# A minibinder against a ribosome hibernation promoting factor

## The strand and the helix

The starting design was a 64-residue minibinder that lay against its target, a ribosome hibernation promoting factor from Planctomycetota, using its first strand and third helix. All structures and binding outcomes here came from computational prediction, not experiment.

Target sequence: MQFKVHGMNVGLTPSLVEHIEGRLSVALDGFSERIRQVIVRLSRDHSHEDSHEMTLKVQVDMGGVGTVYLEQDEHDLYAAVDMAATRLKRSVRRKINRQRDKQRPLGTGSASMSFAW

Starting binder: DMVIDLGKPSPEAKALGRIAFNIYKEGGKEAAEKFLAVVKEEAKDDPELYLYAAYEFLRAKRNQ

Computed backbone of the complex, before any changes:
């Protein structure tokens, strides 16, 4: 699982980068065989004002399954990563389950969706 | 804009991170931070080397 981190008007420190990789890797551990790349983009609304919201954007590329995109705004990038990790796990699981349900064998008529992942 | 690809730390950066972690295990946090401060100063013309080395140290510390 490949990670890329983009800082746009946000300085990247070793601690922030390690936190991003650590939290997102844990959240995505059950899906690593499906994930080709995780791209994280960090930006600030106004580069000269520290009180403004910072934006975390996460893109998870799973090849044929597709792509999950998530955006989290917070005052604290560490908190944004923590919240995004939780939301990302659910979004990725749902995306994989939806793709698997579309590939069900002929004759499957159930309206119930599988959440076994 | 800065782009960090965590799949591409150089062998040098990985080695420096491992050295920092060994210093941490034997001499504690302050000793490891002093080593990494030297790396930062010596590699001021290559700031990504310091960033990757410090990242590898923190990753090793997390995984112990």
């Amino acid at each position: 699982m490949q990670f890329k981190v983009h800082g746009m008007n946000v300085g990247l420190t070793p601690s922030l980068v390690e936190h991003i990789e650590g939290r997102l890797s844990v959240a995505l551990d059950g899906f690593s065989e499906r994930i080709r790349q995780v791209i994280v983009r960090l930006s600030r609304d106004h580069s000269h004002e520290d009180s403004h919201e910072m934006t975390l954007k996460v893109q998870v590329d799973m090849g044929g399954v597709g792509t999950v995109y998530l955006e989290q705004d917070e005052h604290d990038l560490y908190a944004a990563v923590d919240m995004a990790a939780t939301r990302l796990k659910r979004s990725v699981r749902r995306k994989i389950n939806r793709q698997r349900d579309k590939q069900r064998p002929l004759g499957t008529g159930s309206a119930s969706m599988s959440f076994a992942w | 804009d800065m782009v960090i690809d965590l799949g591409k730390p150089s062998p040098e950066a990985k080695a420096l991170g491992r050295i920092a972690f060994n210093i941490y295990k034997e001499g504690g946090k302050e000793a490891a931070e002093k080593f990494l401060a030297v790396v930062k100063e010596e590699a001021k013309d290559d700031p990504e080397l310091y960033l990757y080395a410090a990242y590898e140290f923190l990753r090793a510390k997390r995984n112990q």

The binder's Met2, Ile4 and Leu6 formed backbone hydrogen bonds with the target's Gly7, Val5 and Phe3, pairing strand with strand. The binder's helix covered the target's Leu12 and a helical surface running from Pro14 to Glu21. Each round edited the working design, the best binder so far.

Round 1 put valine in place of Ile4, whose side chain touched the target's Leu12, and asparagine in place of Tyr52, which had no consistent target contact. The modelled interface deteriorated sharply, and the binder could not be placed reliably. Lost hydrophobic bulk at either position may have been responsible.

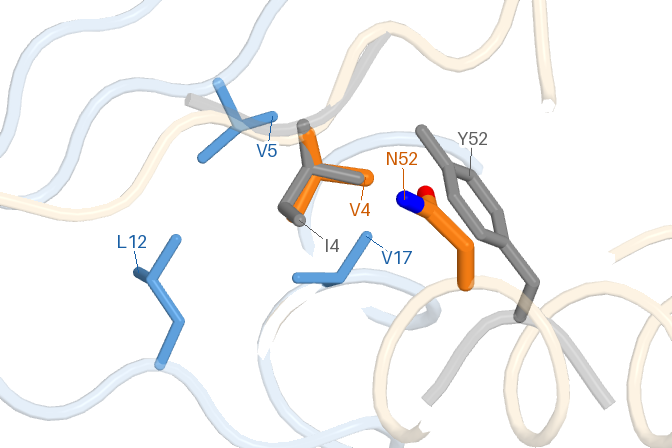
Valine in place of Ile4 and asparagine in place of Tyr52, with old side chains gray, new ones orange and the target's Val5, Leu12 and Val17 blue. Throughout, dashed lines are the polar contacts of just the one model drawn; only those that persist from model to model count as bonds in the text.

Round 2 tried tyrosine in place of Ala54 and methionine in place of Leu58. Both original residues rested on the target's Pro14, and Leu58 also met Glu18. Predicted binding was much weaker, with no dependable arrangement. Tyrosine may have crowded a space suited to alanine, though methionine could share the blame.

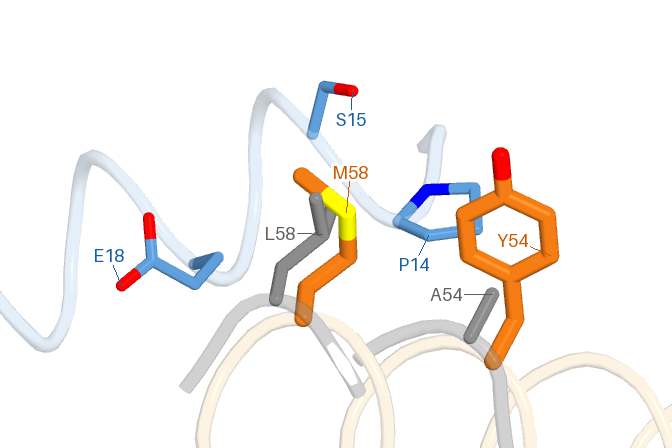
Tyrosine in place of Ala54 and methionine in place of Leu58, with the target's Pro14, Ser15 and Glu18.

Round 3 put glutamine in place of Arg62, which formed salt bridges with the target's Glu18 and Glu21 and hydrogen-bonded to the Glu18 backbone. This was predicted to diminish binding greatly, leaving the binder's position uncertain. The acidic pair probably needed a positive partner, and glutamine is neutral.

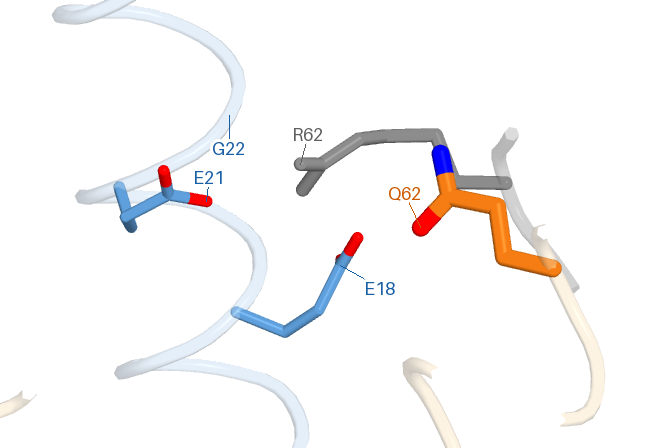
Glutamine in place of Arg62, with the target's Glu18, Glu21 and Gly22.

Round 4 combined tyrosine in place of Leu51, which touched the target's Leu12, with glutamate in place of the salt-bridging Arg62. The modelled interface deteriorated severely and no clear complex emerged. Repulsion from the target's glutamates was a likely cause, leaving the tyrosine's effect unknown.

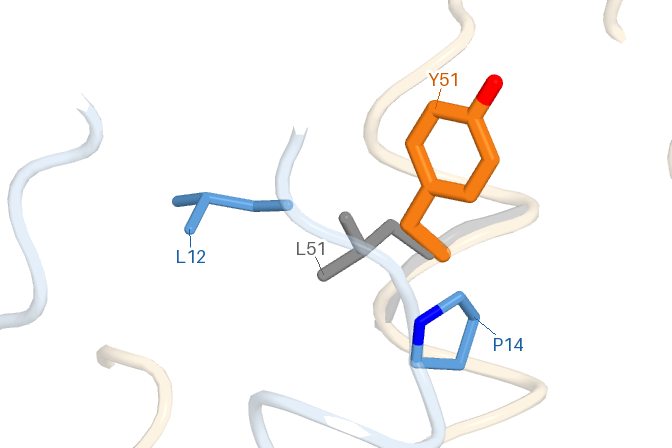
Tyrosine in place of Leu51, laid onto the earlier design's pose, with the target's Leu12 and Pro14.

## Along the paired strands and beside Pro14

Round 5 tested alanine in place of Ile4, the strand residue against the target's Leu12. Predicted binding was far weaker, without a trustworthy placement. Alanine can make the same backbone hydrogen bonds, so this position probably needed side-chain bulk as well.

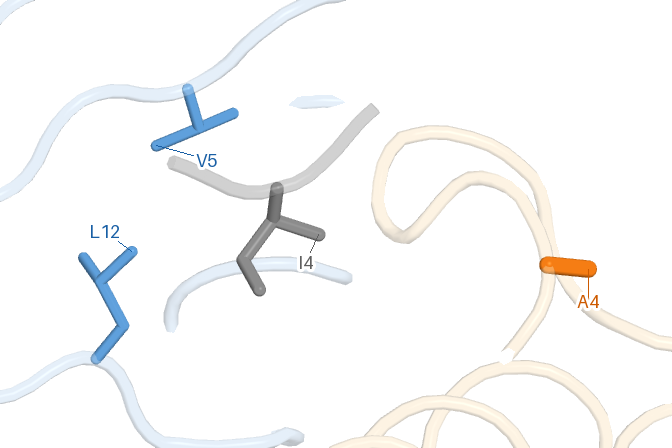
Alanine in place of Ile4, laid onto the earlier design's pose, with the target's Val5 and Leu12.

Round 6 put glutamine in place of Asp1 and glutamate in place of Asp5, which lay against the target's Met8 and Lys4, respectively. Predicted binding was weaker and the arrangement uncertain. The original contacts offered no clear explanation for these mild edits.

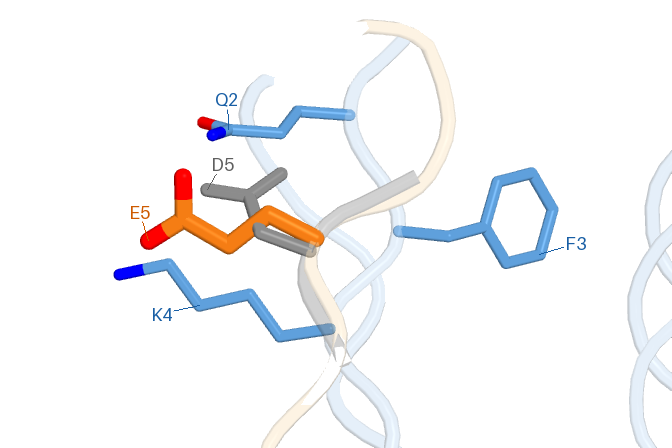
Glutamate in place of Asp5, with the target's Gln2, Phe3 and Lys4.

Round 7 paired phenylalanine in place of Tyr50, which grazed the target's Pro14, with methionine in place of Leu58, which covered Pro14 and Glu18. The modelled interface deteriorated and could not be located with confidence. Flexible methionine may have fitted less snugly than leucine, but the lost tyrosine hydroxyl could also have mattered.

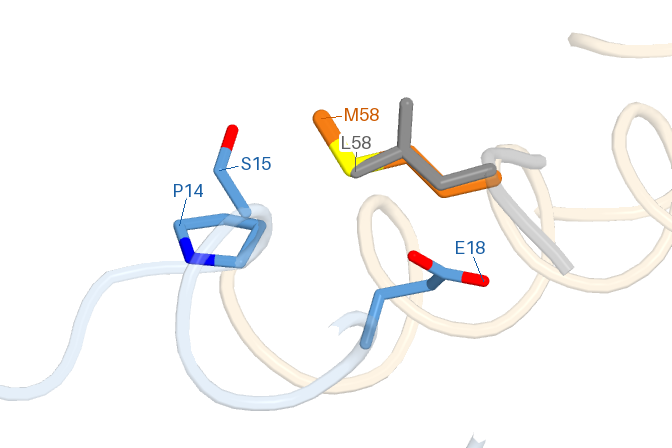
Methionine in place of Leu58, with the target's Pro14, Ser15 and Glu18.

Round 8 introduced leucine in place of Asp5, beside the target's Lys4, and glutamine in place of Arg59, which only brushed Glu18. Together they were predicted to diminish binding greatly, and no reliable fit was found. Each removed a charge near an opposite charge on the target, so either could have cost some attraction.

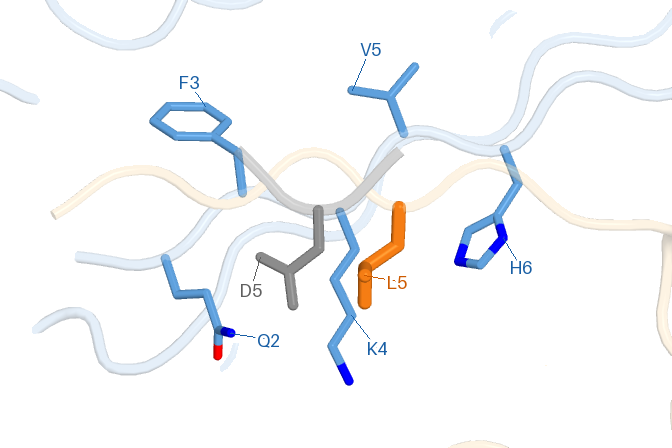
Leucine in place of Asp5, with the target's strand from Gln2 to His6.

Round 9 used serine in place of Leu6, which touched the target's Phe3, Val17 and Glu21, and glutamine in place of Arg62, the partner of Glu18 and Glu21. Predicted binding was much weaker, with the binder's position unresolved. The glutamine had already done similar damage alone, so little could be learned about serine.

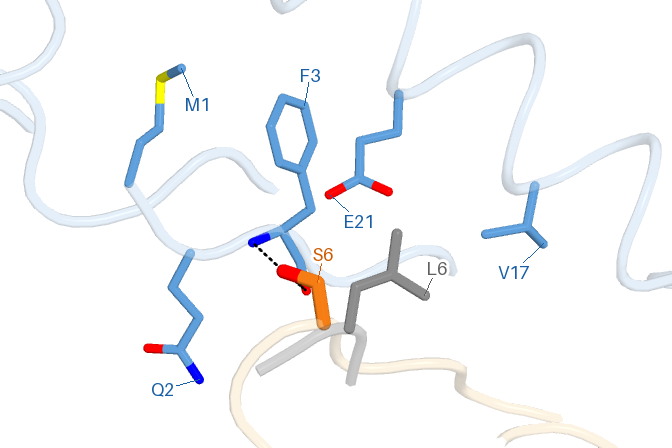
Serine in place of Leu6, with target residues including Phe3, Val17 and Glu21.

## The target's loop and neighbouring helix

Round 10 put tryptophan in place of Met2, which touched the target's Leu12 and paired with Gly7, and isoleucine in place of Glu56, which made no lasting target contact. The modelled interface improved greatly, and both edits entered the working design.

Trp2 kept the backbone pairing, lay against the target's Val5, His6, Gly7, Leu12 and Leu42, and hydrogen-bonded to the Val10 backbone. Its broad ring and NH donor plausibly suited a hydrophobic site edged by backbone. Ile56 stayed off the interface, although it might have helped through the binder's fold.

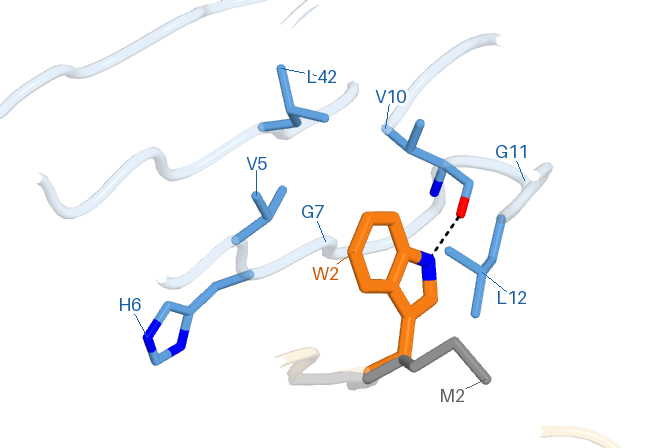
Tryptophan in place of Met2, with target residues including Val5, Gly7, Val10, Leu12 and Leu42.

Round 11 tried phenylalanine in place of Trp2, which sat by the target's Val10 and Leu12, and tryptophan in place of Leu58, over Pro14 and Glu18. Predicted binding was far weaker, and no convincing complex formed. A smaller ring lacking a donor at position 2, crowding at position 58, or both could explain it.

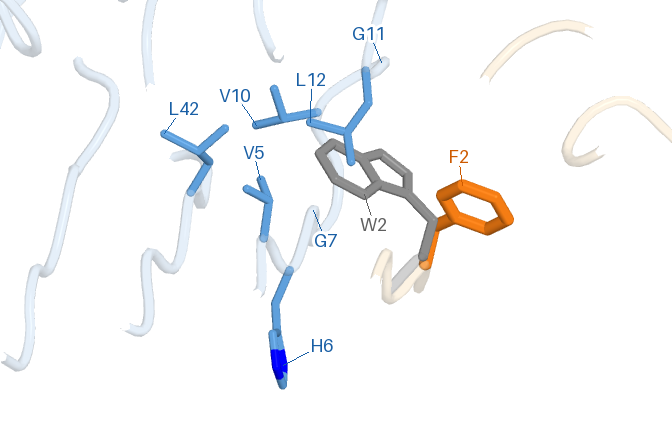
Phenylalanine in place of Trp2, with target residues including Val5, Val10, Leu12 and Leu42.

Round 12 put glutamate in place of Arg59, which had only glancing contact with the target's Glu18 and Glu21. The modelled interface deteriorated sharply and lost its definition. Charge acts beyond direct contact, so an acid here was probably repelled by those glutamates.

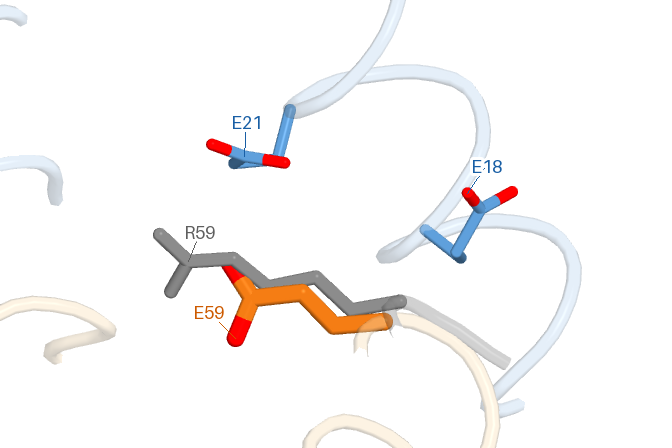
Glutamate in place of Arg59, with the target's Glu18 and Glu21.

Round 13 combined isoleucine in place of Leu58, against the target's Pro14 and Glu18, with lysine in place of Arg59, at the fringe of the acidic pair. These edits were predicted to diminish binding greatly, leaving no secure placement. Hydrophobicity and charge were preserved, so side-chain shape may have mattered at either site.

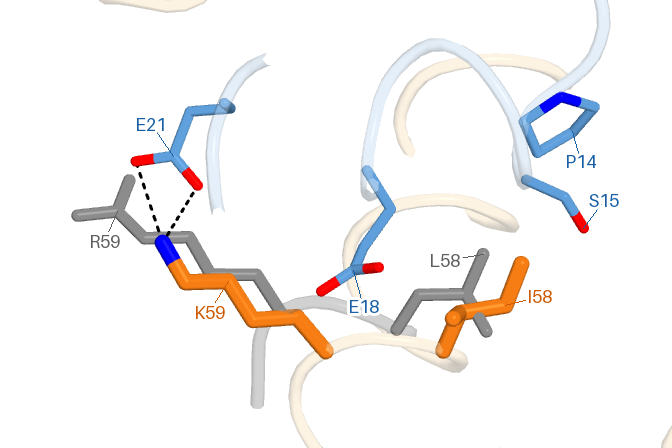
Isoleucine in place of Leu58 and lysine in place of Arg59, with the target's Pro14, Ser15, Glu18 and Glu21.

Round 14 put isoleucine in place of Leu51, which touched the target's Leu12 and Pro14. Predicted binding was stronger, and the edit was carried forward. Ile51 kept both contacts and added Thr13, suggesting that branching nearer the backbone suited this stretch of the target.

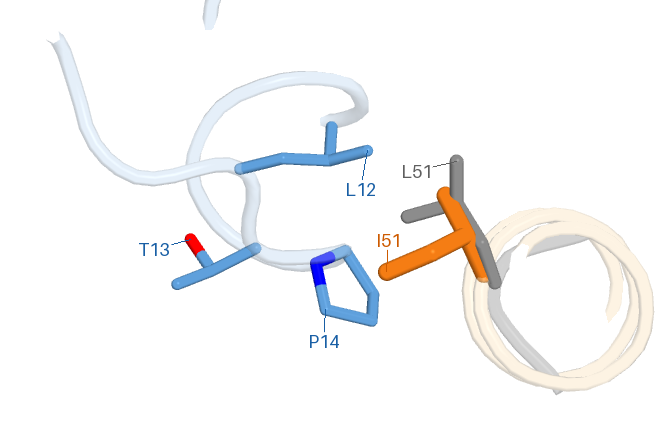
Isoleucine in place of Leu51, with the target's Leu12, Thr13 and Pro14.

## Between the target's strand and helix

Round 15 tested leucine in place of Asp1, against the target's Met8, and isoleucine in place of Leu6, against Phe3, Val17 and Glu21. The modelled interface deteriorated greatly. Yet both positions kept their contacts and Ile6 added Val5, so the contacts did not explain the loss.

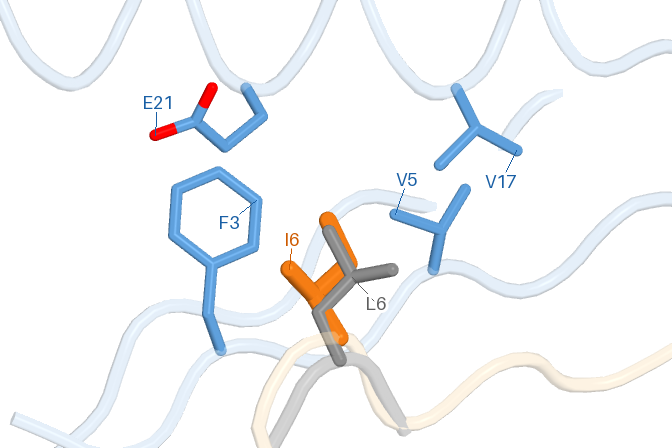
Isoleucine in place of Leu6, with the target's Phe3, Val5, Val17 and Glu21.

Round 16 put tryptophan in place of Ile4, which touched the target's Leu12 and paired with Val5, and asparagine in place of Gly7, which skimmed Phe3. The pair was predicted to boost binding and joined the working design.

Trp4 kept the pairing and traded Leu12 for the target's Phe3, Val5, Val17 and Glu21, while Asn7 hydrogen-bonded to the target's Met1 backbone. The binder's Trp2 gained Gly11 and Val17, and its Tyr55 hydrogen-bonded to Glu21. Its Leu6 lost Val17 and Glu21, and Ile51 lost Thr13. The large ring probably filled the space between strand and helix, consistent with the losses on shrinking position 4, but neither edit was tested alone.

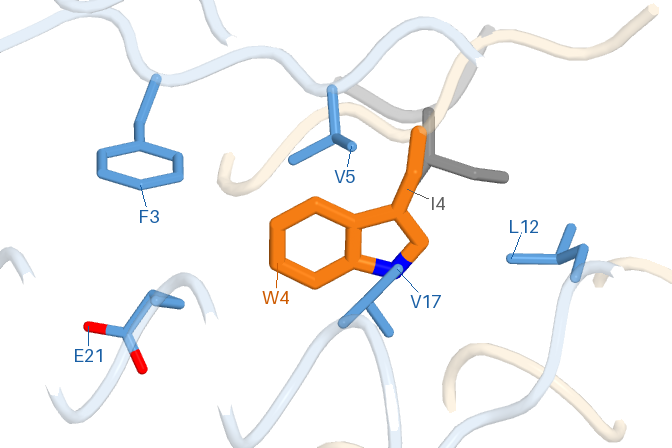
Tryptophan in place of Ile4, with the target's Phe3, Val5, Leu12, Val17 and Glu21.

Round 17 tested only phenylalanine in place of Trp2, which spanned the target's Val5, Leu12, Val17 and Leu42 and hydrogen-bonded to Val10. Predicted binding was much weaker. Phe2 retained just the backbone bond to Gly7, and the binder's Trp4 shifted from the target's Phe3 and Glu21 to Leu12 and Pro14. Tryptophan's size and donor apparently mattered beyond mere aromatic character.

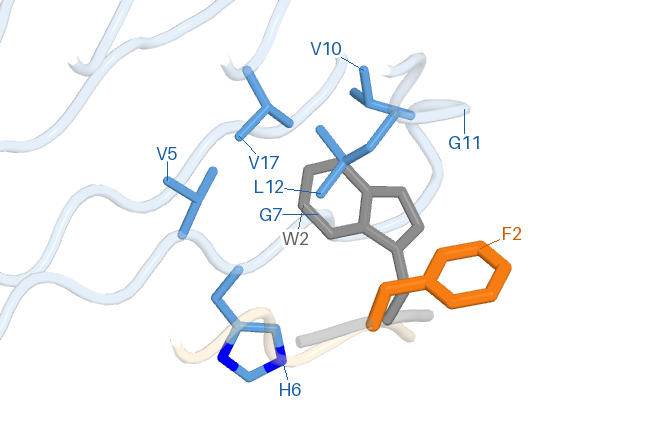
Phenylalanine in place of Trp2, with target residues including Val5, Gly7, Val10, Leu12 and Val17.

Round 18 put glutamine in place of Arg62, which now bridged the target's Glu18 and Glu21 and touched Gly22. The modelled interface deteriorated sharply. Gln62 only grazed Glu18, and the binder's Tyr55 no longer rested on Glu21. The binder's Arg59 formed a salt bridge with Glu21, but this apparently could not replace the lost charge pairing.

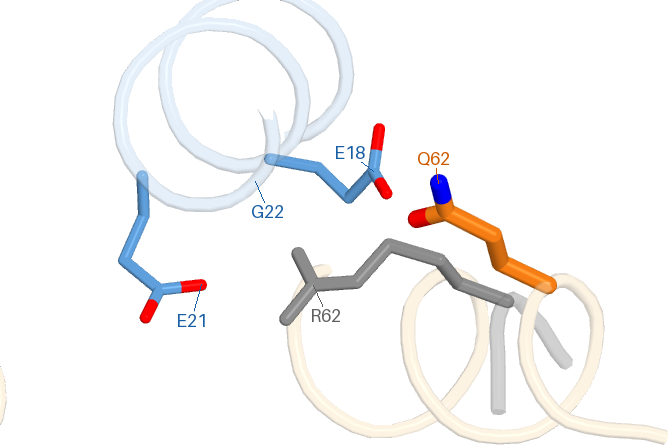
Glutamine in place of Arg62, with the target's Glu18, Glu21 and Gly22.

## The whole interface

The best design came from round 16 and carried Trp2, Trp4, Asn7, Ile51 and Ile56 as its edits. Its interface was modelled with confidence, and its predicted binding was far stronger than at the start.

Final binder: DWVWDLNKPSPEAKALGRIAFNIYKEGGKEAAEKFLAVVKEEAKDDPELYIYAAYIFLRAKRNQ

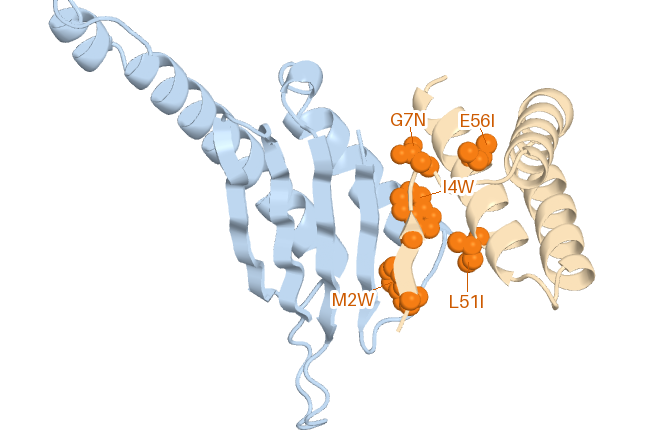
The final complex, with the target pale blue, the binder pale orange and side chains that differ from the start as orange spheres.

The predictions favored a binder strand paired with the target's Phe3, Val5 and Gly7, carrying tryptophan at position 2 and a large hydrophobic side chain at position 4. On the binder's helix, they favored isoleucine at 51 beside the target's Leu12 and Pro14, and arginine at 62 facing Glu18 and Glu21, with Tyr55 alongside. The binder's Asp1, Asp5, Leu6, Ala54 and Leu58 also contacted the target and seemed worth keeping, though they were only ever edited in combination.

The predictions argued against phenylalanine at binder position 2, a small side chain at 4, loss of the positive charge at 62, and an acid at 59 facing the target's glutamates.